Mutating a minibinder against a Streptomyces nuclear transport factor 2 family protein

The binder covers a surface made mostly of beta strands, where nonpolar side chains lie among polar and charged ones. This surface belongs to a nuclear transport factor 2 family protein from an unclassified Streptomyces, and the 63-residue binder meets it with the first two of its three helices.

Target sequence: MRTKRIQNAHNEKIIRHAYQVAEDKDVAGWIAAFTEDGTFTDESIPCTYRGPDELGTTVEVYAKAFPDMHRELLQFYVTGNMVIVQLRLQGTHLGPLELPSGTVPPTGKRMDAPCCDVSELVDGKIKRFDCYAEGSVIAKQLGLA

Starting binder: MFGFKGSYSEQLLVRALEKLIKLADDDATIEILEQVREDNPAFRDYAERLIEALRQEKAEKSS

Predicted complex (target, then binder):
Amino acid sequence: MRTKRIQNAHNEKIIRHAYQVAEDKDVAGWIAAFTEDGTFTDESIPCTYRGPDELGTTVEVYAKAFPDMHRELLQFYVTGNMVIVQLRLQGTHLGPLELPSGTVPPTGKRMDAPCCDVSELVDGKIKRFDCYAEGSVIAKQLGLA
Amino acid sequence: MFGFKGSYSEQLLVRALEKLIKLADDDATIEILEQVREDNPAFRDYAERLIEALRQEKAEKSS
Repeated sequence: MRTKRIQNAHNEKIIRHAYQVAEDKDVAGWIAAFTEDGTFTDESIPCTYRGPDELGTTVEVYAKAFPDMHRELLQFYVTGNMVIVQLRLQGTHLGPLELPSGTVPPTGKRMDAPCCDVSELVDGKIKRFDCYAEGSVIAKQLGLA
Repeated sequence: MFGFKGSYSEQLLVRALEKLIKLADDDATIEILEQVREDNPAFRDYAERLIEALRQEKAEKSS
């Protein structure tokens, strides 16, 4: 169906743009990508973030800990208002990682870990962004486990 | 209890699909499962089983 195919391509573009905004460390642009009540959940912690201050933290914290933070996007699955992305989280742990559970001092070690994200879109904005990262892999790579 | 056994990338995709099932309608979920099946031979049986279960549930609700 032409209309469904066009909508799926549009929703993929929205999510690719959000990843580019995060890549650019554009905190204001990241916050603006979400609906007013939108959430980001990092399931590896776990922690759910909502509202401008908390959503901004989801970019700021990782950009500080990993100045070269990069998300290698591998595969998109798109239908309706749902987008699933398979990716790798990559970076060198050169700054403090400030988590709700405490701060991890820089280890100098490289992260290159699998991740899968689920996004729900409403009116072209992110209502829900759930990040499934393998925390055990990351911890091992950083020498913390 | 135990789900799909595979690489970490595959295990995380399973977790994402489980979330999708909770959030999306059955038709949208089936469409994504069909895409996953086409792109990932290791998921063939997993996806077919879930697609059949969703179609059966839909048929029961529409009667």

All structures here are computed, as is every verdict on whether a mutation strengthens, weakens or maintains binding; nothing is measured. Each candidate is made from the incumbent, the best design so far, and compared with it. Mutations are always in the binder, and the target's residues are marked as such.

1. K19 in helix 1 forms a salt bridge with target D130 and rests on target Y132, close to the like charge of target R128. What does K19N do? Result: Predicted binding is weaker. N19 hydrogen-bonds to target D130 and Y132, but these bonds apparently cannot replace the charge pair.

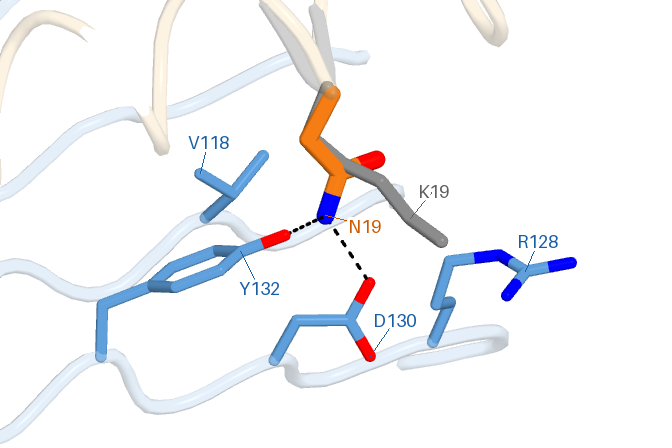
K19N is shown with the old side chain gray, the new one orange, and target V118, R128, D130 and Y132 blue. Only one of the repeated predictions is pictured each time, with dashes for its possible hydrogen bonds; some don't hold up in repeat predictions, and the text doesn't count them.

2. Y8 touches target E134 and V137, L12 lies against target P114, C115 and Y132 through E134, and L23 meets target M82 and R128. How do Y8F, L12R and L23M fare together? Result: The candidate underperforms in silico. Those contacts persist, R12 adds a salt bridge to target E134, and M23 reaches target E120. The contacts do not explain the decline, though partly burying arginine could be costly.

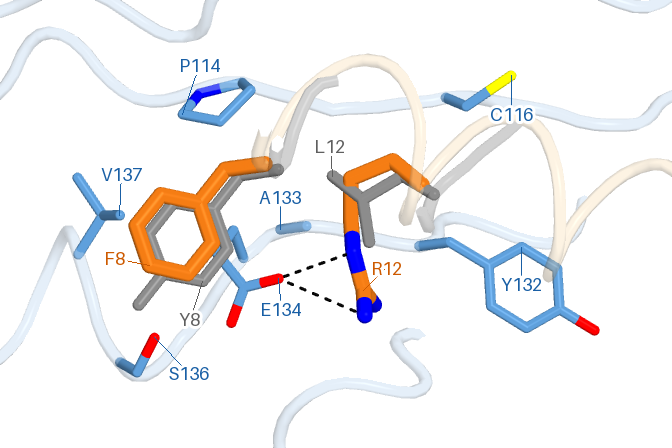
L12R and Y8F appear with target P114, Y132, E134 and V137.

3. L23 contacts target M82 and R128, V36 leans on target Y77, and D39 hydrogen-bonds to target Q75. What follows from L23Y, V36L and D39S? Result: Predicted binding weakens. Y23 and L36 keep the same partners, while S39 bonds to target Y77, which loses its contacts with binder Q35 and N40. That rearrangement may contribute, but no mutation is isolated.

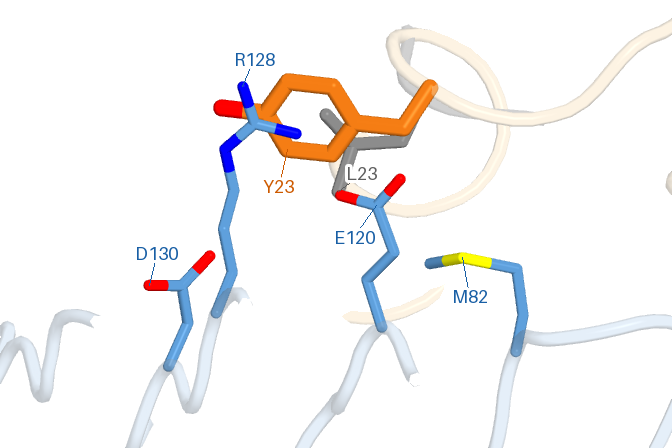
L23Y is drawn beside target M82, E120 and R128.

4. A28 in helix 2 only grazes target T79. How does A28D compare? Result: It outperforms the incumbent in silico and is carried forward. D28 forms a salt bridge with target K4 and both touches and hydrogen-bonds to target T79. The carboxylate probably helps by engaging polar partners that a methyl group cannot.

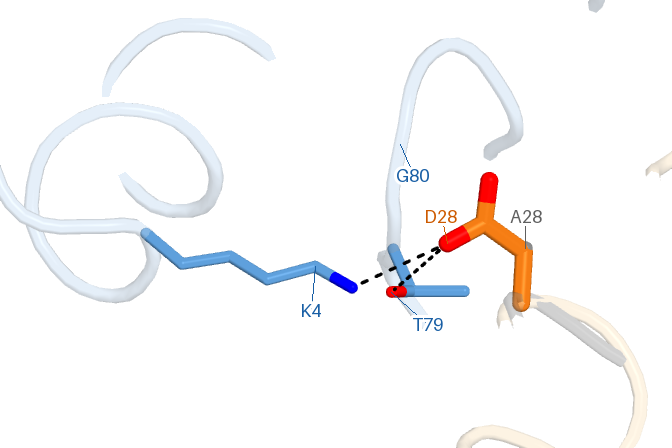
A28D is shown with target K4, T79 and G80.

5. K61 in helix 3 has no lasting contact with the target. Does K61R matter? Result: Predicted binding is essentially unchanged, and K61 stays. Arginine keeps the charge and likewise finds no regular partner.

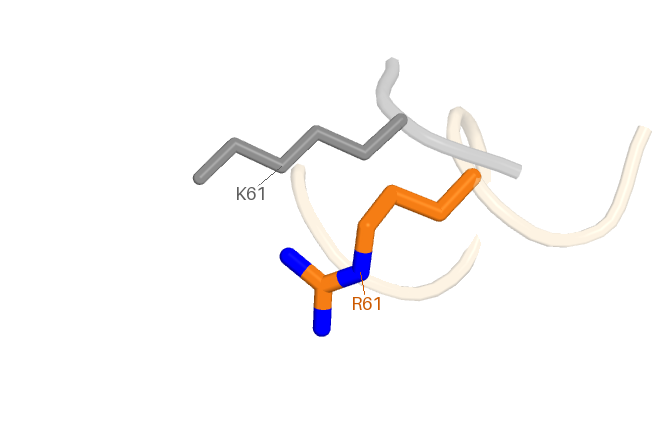
K61R is shown with no target residue near enough to draw.

6. A24 brushes target M82, E31 pairs with target K4 and hydrogen-bonds to target T79, and I32 sits on target Y77 and T79. What happens with A24F, E31I and I32M? Result: Predicted binding is far weaker. F24 and M32 add packing, but I31 cannot make glutamate's polar bonds, and D28 loses its salt bridge and hydrogen bond too. Leaving target K4 without either acidic partner is a plausible cause.

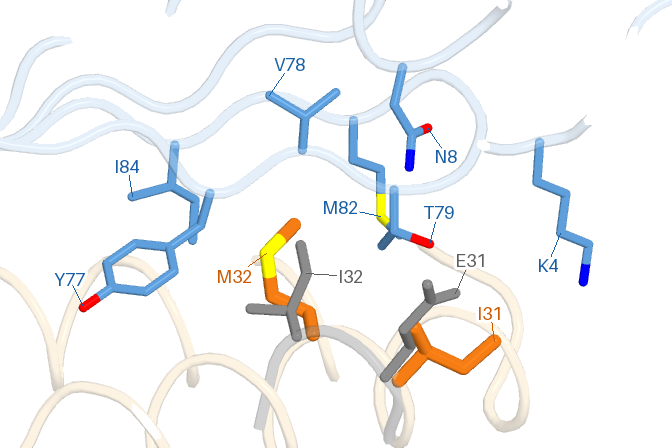
I32M and E31I appear with target K4, Y77, T79, M82 and I84.

7. K19 still pairs with target D130 and touches target Y132. What does K19N do now that the binder carries D28? Result: It again underperforms in silico. N19 hydrogen-bonds to target D130 and Y132 and also touches target V118, so the missing positive charge remains the likely explanation.

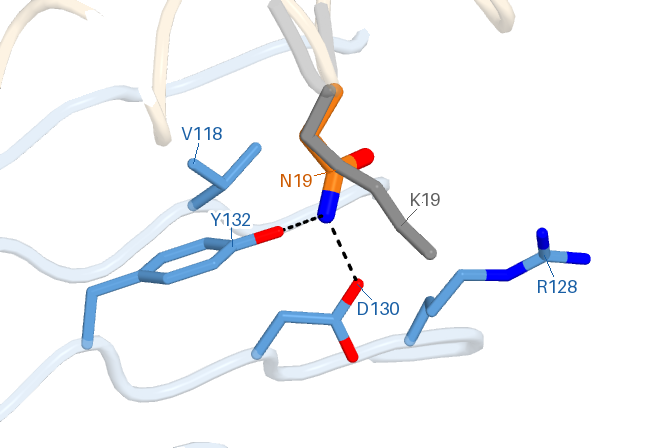
K19N is drawn among target V118, R128, D130 and Y132.

8. L20 in helix 1 lies against target M82 and I84. What is the effect of L20V? Result: The candidate about matches the incumbent in silico and is not adopted. The shorter valine keeps only target I84, which binder L17 now also touches, perhaps compensating.

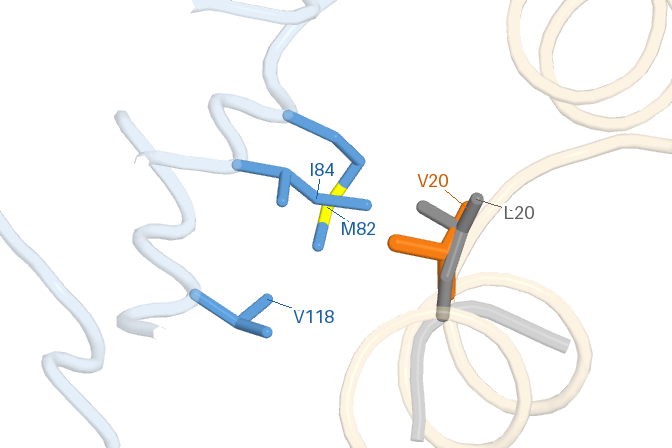
L20V is shown beside target M82, I84 and V118.

9. L13 touches target Q86, R15 rests on target Y132, and L23 contacts target M82 and R128. How do L13D, R15I and L23Q fare? Result: The candidate underperforms greatly in silico. It cannot be placed reliably on the target, so its contacts are unknown. Making two interface leucines polar may remove needed packing.

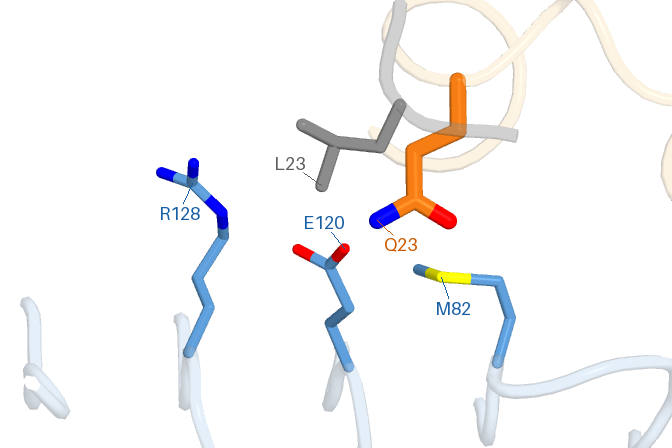
L23Q, laid onto the incumbent's pose, appears with target M82, E120 and R128.

10. L20 meets target M82 and I84, E31 bonds to target K4 and T79, and loop residue N40 hydrogen-bonds to target Y77. What comes of L20V, E31D and N40Q? Result: Predicted binding is stronger, and all three pass into the new incumbent. V20 touches target I84, D31 keeps glutamate's bonds, and Q40 bonds to both target Y77 and Q86. The backbone of D28 also gains a bond to target T79. Since L20V alone makes little difference, the shorter acid, the longer amide or their combination probably accounts for the gain.

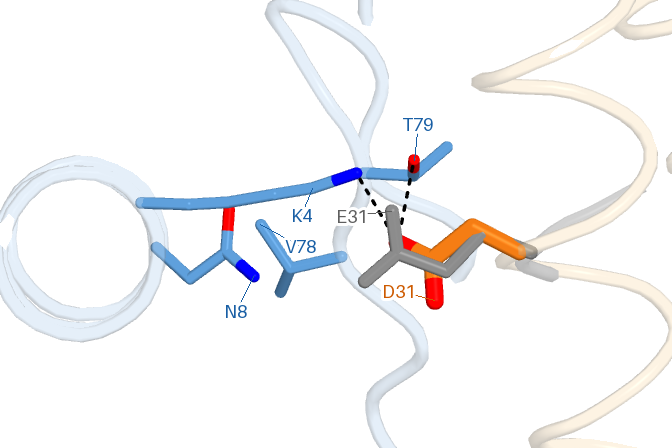
E31D is drawn with target K4, N8, V78 and T79.

11. S9 skims target Q86, R88 and P114, Q40 bonds to target Y77 and Q86, and Q56 has no regular target partner. What do S9A, Q40E and Q56K change? Result: Predicted binding stays about level, and the incumbent remains. A9 makes only glancing contact and K56 none that lasts. E40 touches and bonds to target Y77 alone, suggesting that the bond to target Q86 is dispensable.

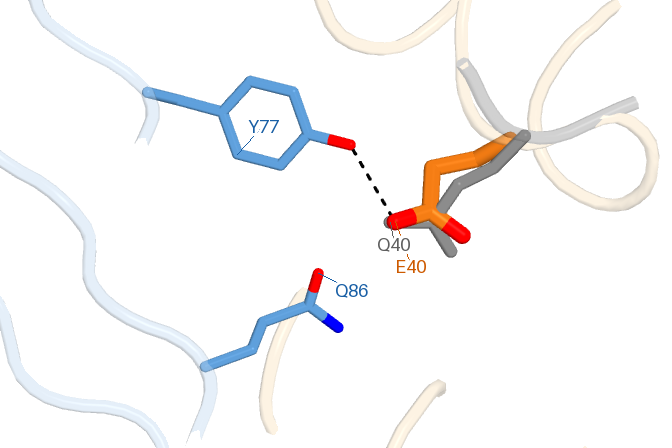
Q40E appears with target Y77 and Q86.

12. L12 contacts target P114, C115, Y132 and A133, R15 touches target Y132, and A16 faces target I84 and C116. How do L12W, R15A and A16M compare? Result: Predicted binding is much weaker, and no dependable arrangement of the complex emerges. Larger side chains at 12 and 16 may hold helix 1 off the strands, though losing R15 could also matter.

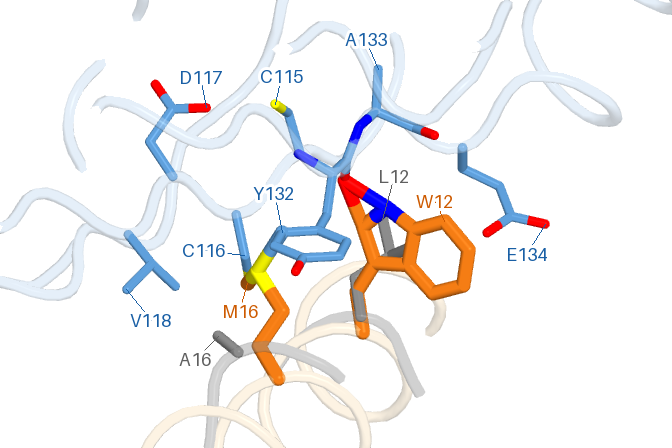
L12W and A16M are shown with target C115, C116, V118 and Y132.

13. D31 bonds to target K4 and T79, V36 touches target Y77, and Q40 bonds to target Y77 and Q86. What follows from D31E, V36I and Q40L? Result: This combination underperforms in silico. E31 and I36 retain their partners, but leucine has no side-chain hydrogen bonds to offer and L40 hardly reaches the target. Those lost bonds, or the longer acid at 31, may be responsible.

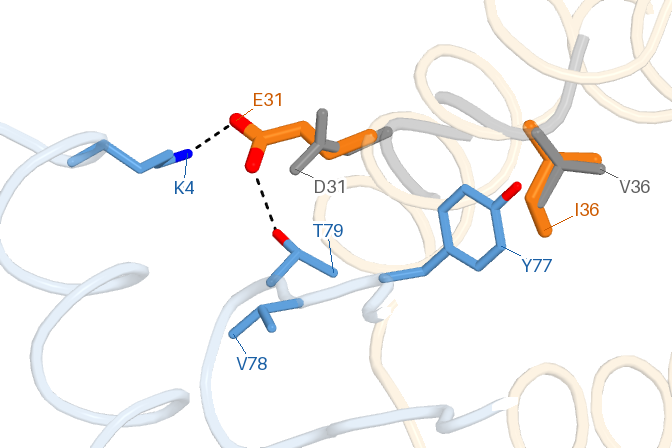
D31E and V36I are drawn beside target K4, Y77 and T79.

14. The methyl group of A16 sits against target I84 and C116. What does A16F do alone? Result: Predicted binding is far weaker, and the binder's placement becomes uncertain. The helix probably lies too close to the strands here to admit an aromatic ring.

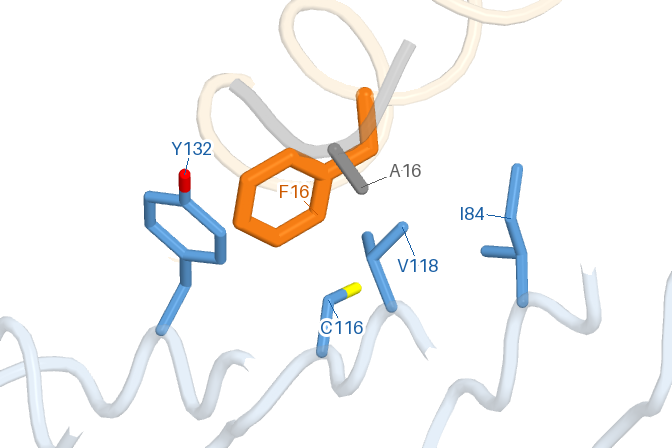
A16F appears with target I84, C116, V118 and Y132.

15. Q35 rests on target Y77 and hydrogen-bonds to the backbone of target V78. How does Q35E fare? Result: It performs about equally in silico, so Q35 stays. E35 keeps the packing but loses the backbone bond, which therefore seems to contribute little.

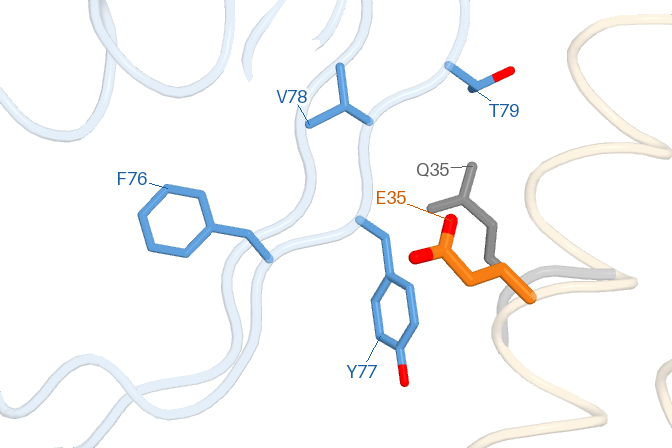
Q35E is shown with target Y77, V78 and T79.

16. S9 lightly touches target Q86, R88 and P114, L13 lies on target Q86 and C116, and D39 bonds to target Q75 and Y77. What happens with S9A, L13N and D39E? Result: The candidate underperforms by a wide margin in silico. A9 grazes target L74, N13 bonds to target E134, and E39 merely rests on target Y77. Binder L12 leaves target P114 and C115 for target Y77. Helix 1 appears displaced, possibly because position 13 has turned polar.

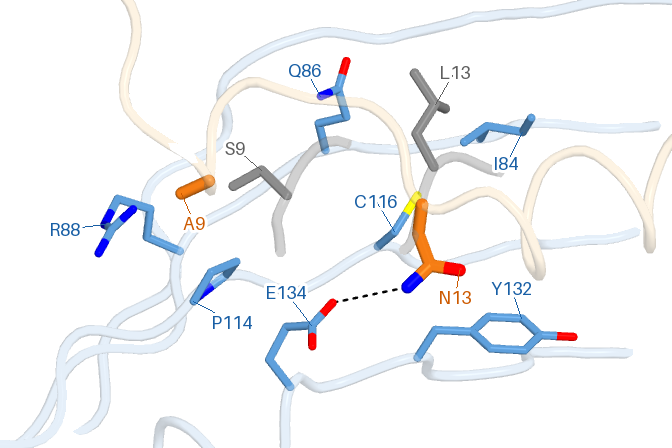
L13N and S9A are drawn with target Q86, P114, C116 and E134.

17. S9 has only faint contacts, L12 sits against target P114, C115, Y132 and A133, and K19 pairs with target D130. What is the effect of S9Y, L12M and K19S? Result: Binding is predicted to be weaker. Y9 gains packing and a hydrogen bond to target Q86, M12 trades target P114 for target E134, and S19 bonds to target Y132. The salt bridge is gone, as with K19N, and its loss may outweigh the additions.

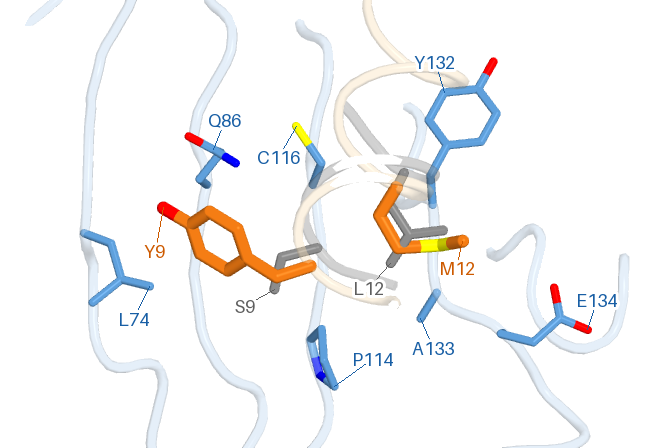
L12M and S9Y appear with target L74, Q86, P114, Y132 and E134.

18. R15 touches target Y132, A16 meets target I84 and C116, and L17 also contacts target I84. What do R15E, A16D and L17E do? Result: Predicted binding is much weaker, with no trustworthy placement from which to read contacts. Three consecutive acids would probably pay heavily for shedding water against this largely nonpolar patch.

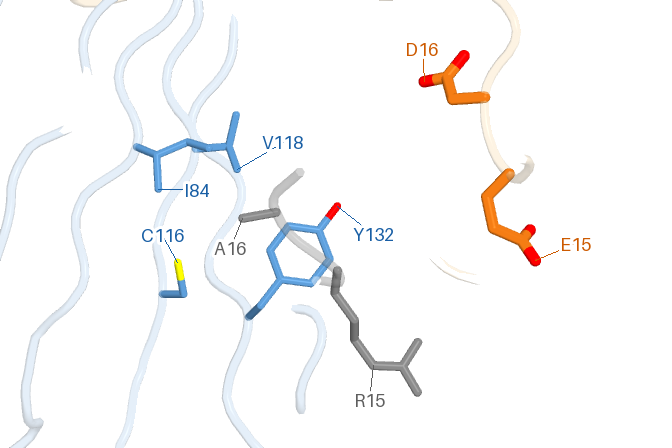
A16D and R15E, laid onto the incumbent's pose, are shown with target I84, C116, V118 and Y132.

The best design is candidate 10, which carries L20V, A28D, E31D and N40Q. It far outperforms the starting binder in silico, and its interface is predicted with confidence.

Final binder: MFGFKGSYSEQLLVRALEKVIKLADDDDTIDILEQVREDQPAFRDYAERLIEALRQEKAEKSS

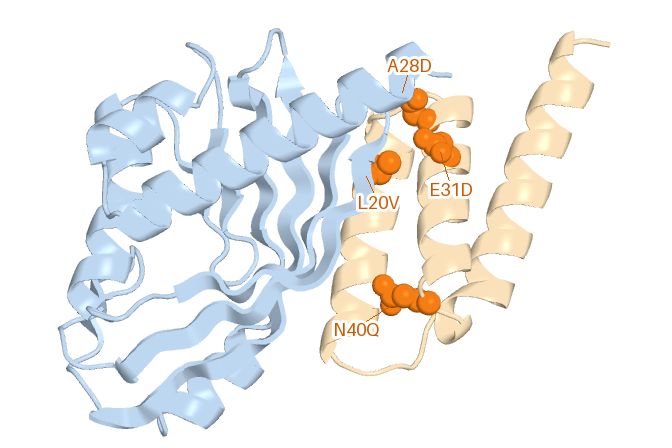
The whole final complex is shown with the target pale blue, the binder pale orange and the side chains that differ from the start as orange spheres.

On helix 1, the predictions favor a close, mostly nonpolar fit: a small alanine at 16 against target I84 and C116, leucines at 12, 13, 17 and 23, and leucine or valine at 20. Y8 and R15 add packing, although they and the four leucines are changed only alongside other mutations. Position 19 does best as a lysine paired with target D130, despite the nearby target R128.

On helix 2, the predictions favor acids at 28 and 31 facing target K4 and T79, with the clearest evidence for D28. Binder I32, Q35, V36 and D39 gather around target Y77, and a polar side chain at loop position 40 supplies a hydrogen bond to it. The predictions argue against bulk at 16 and a neutral residue at 19. Less directly, they also disfavor polar replacements for the helix 1 leucines and nonpolar residues at 31 or 40.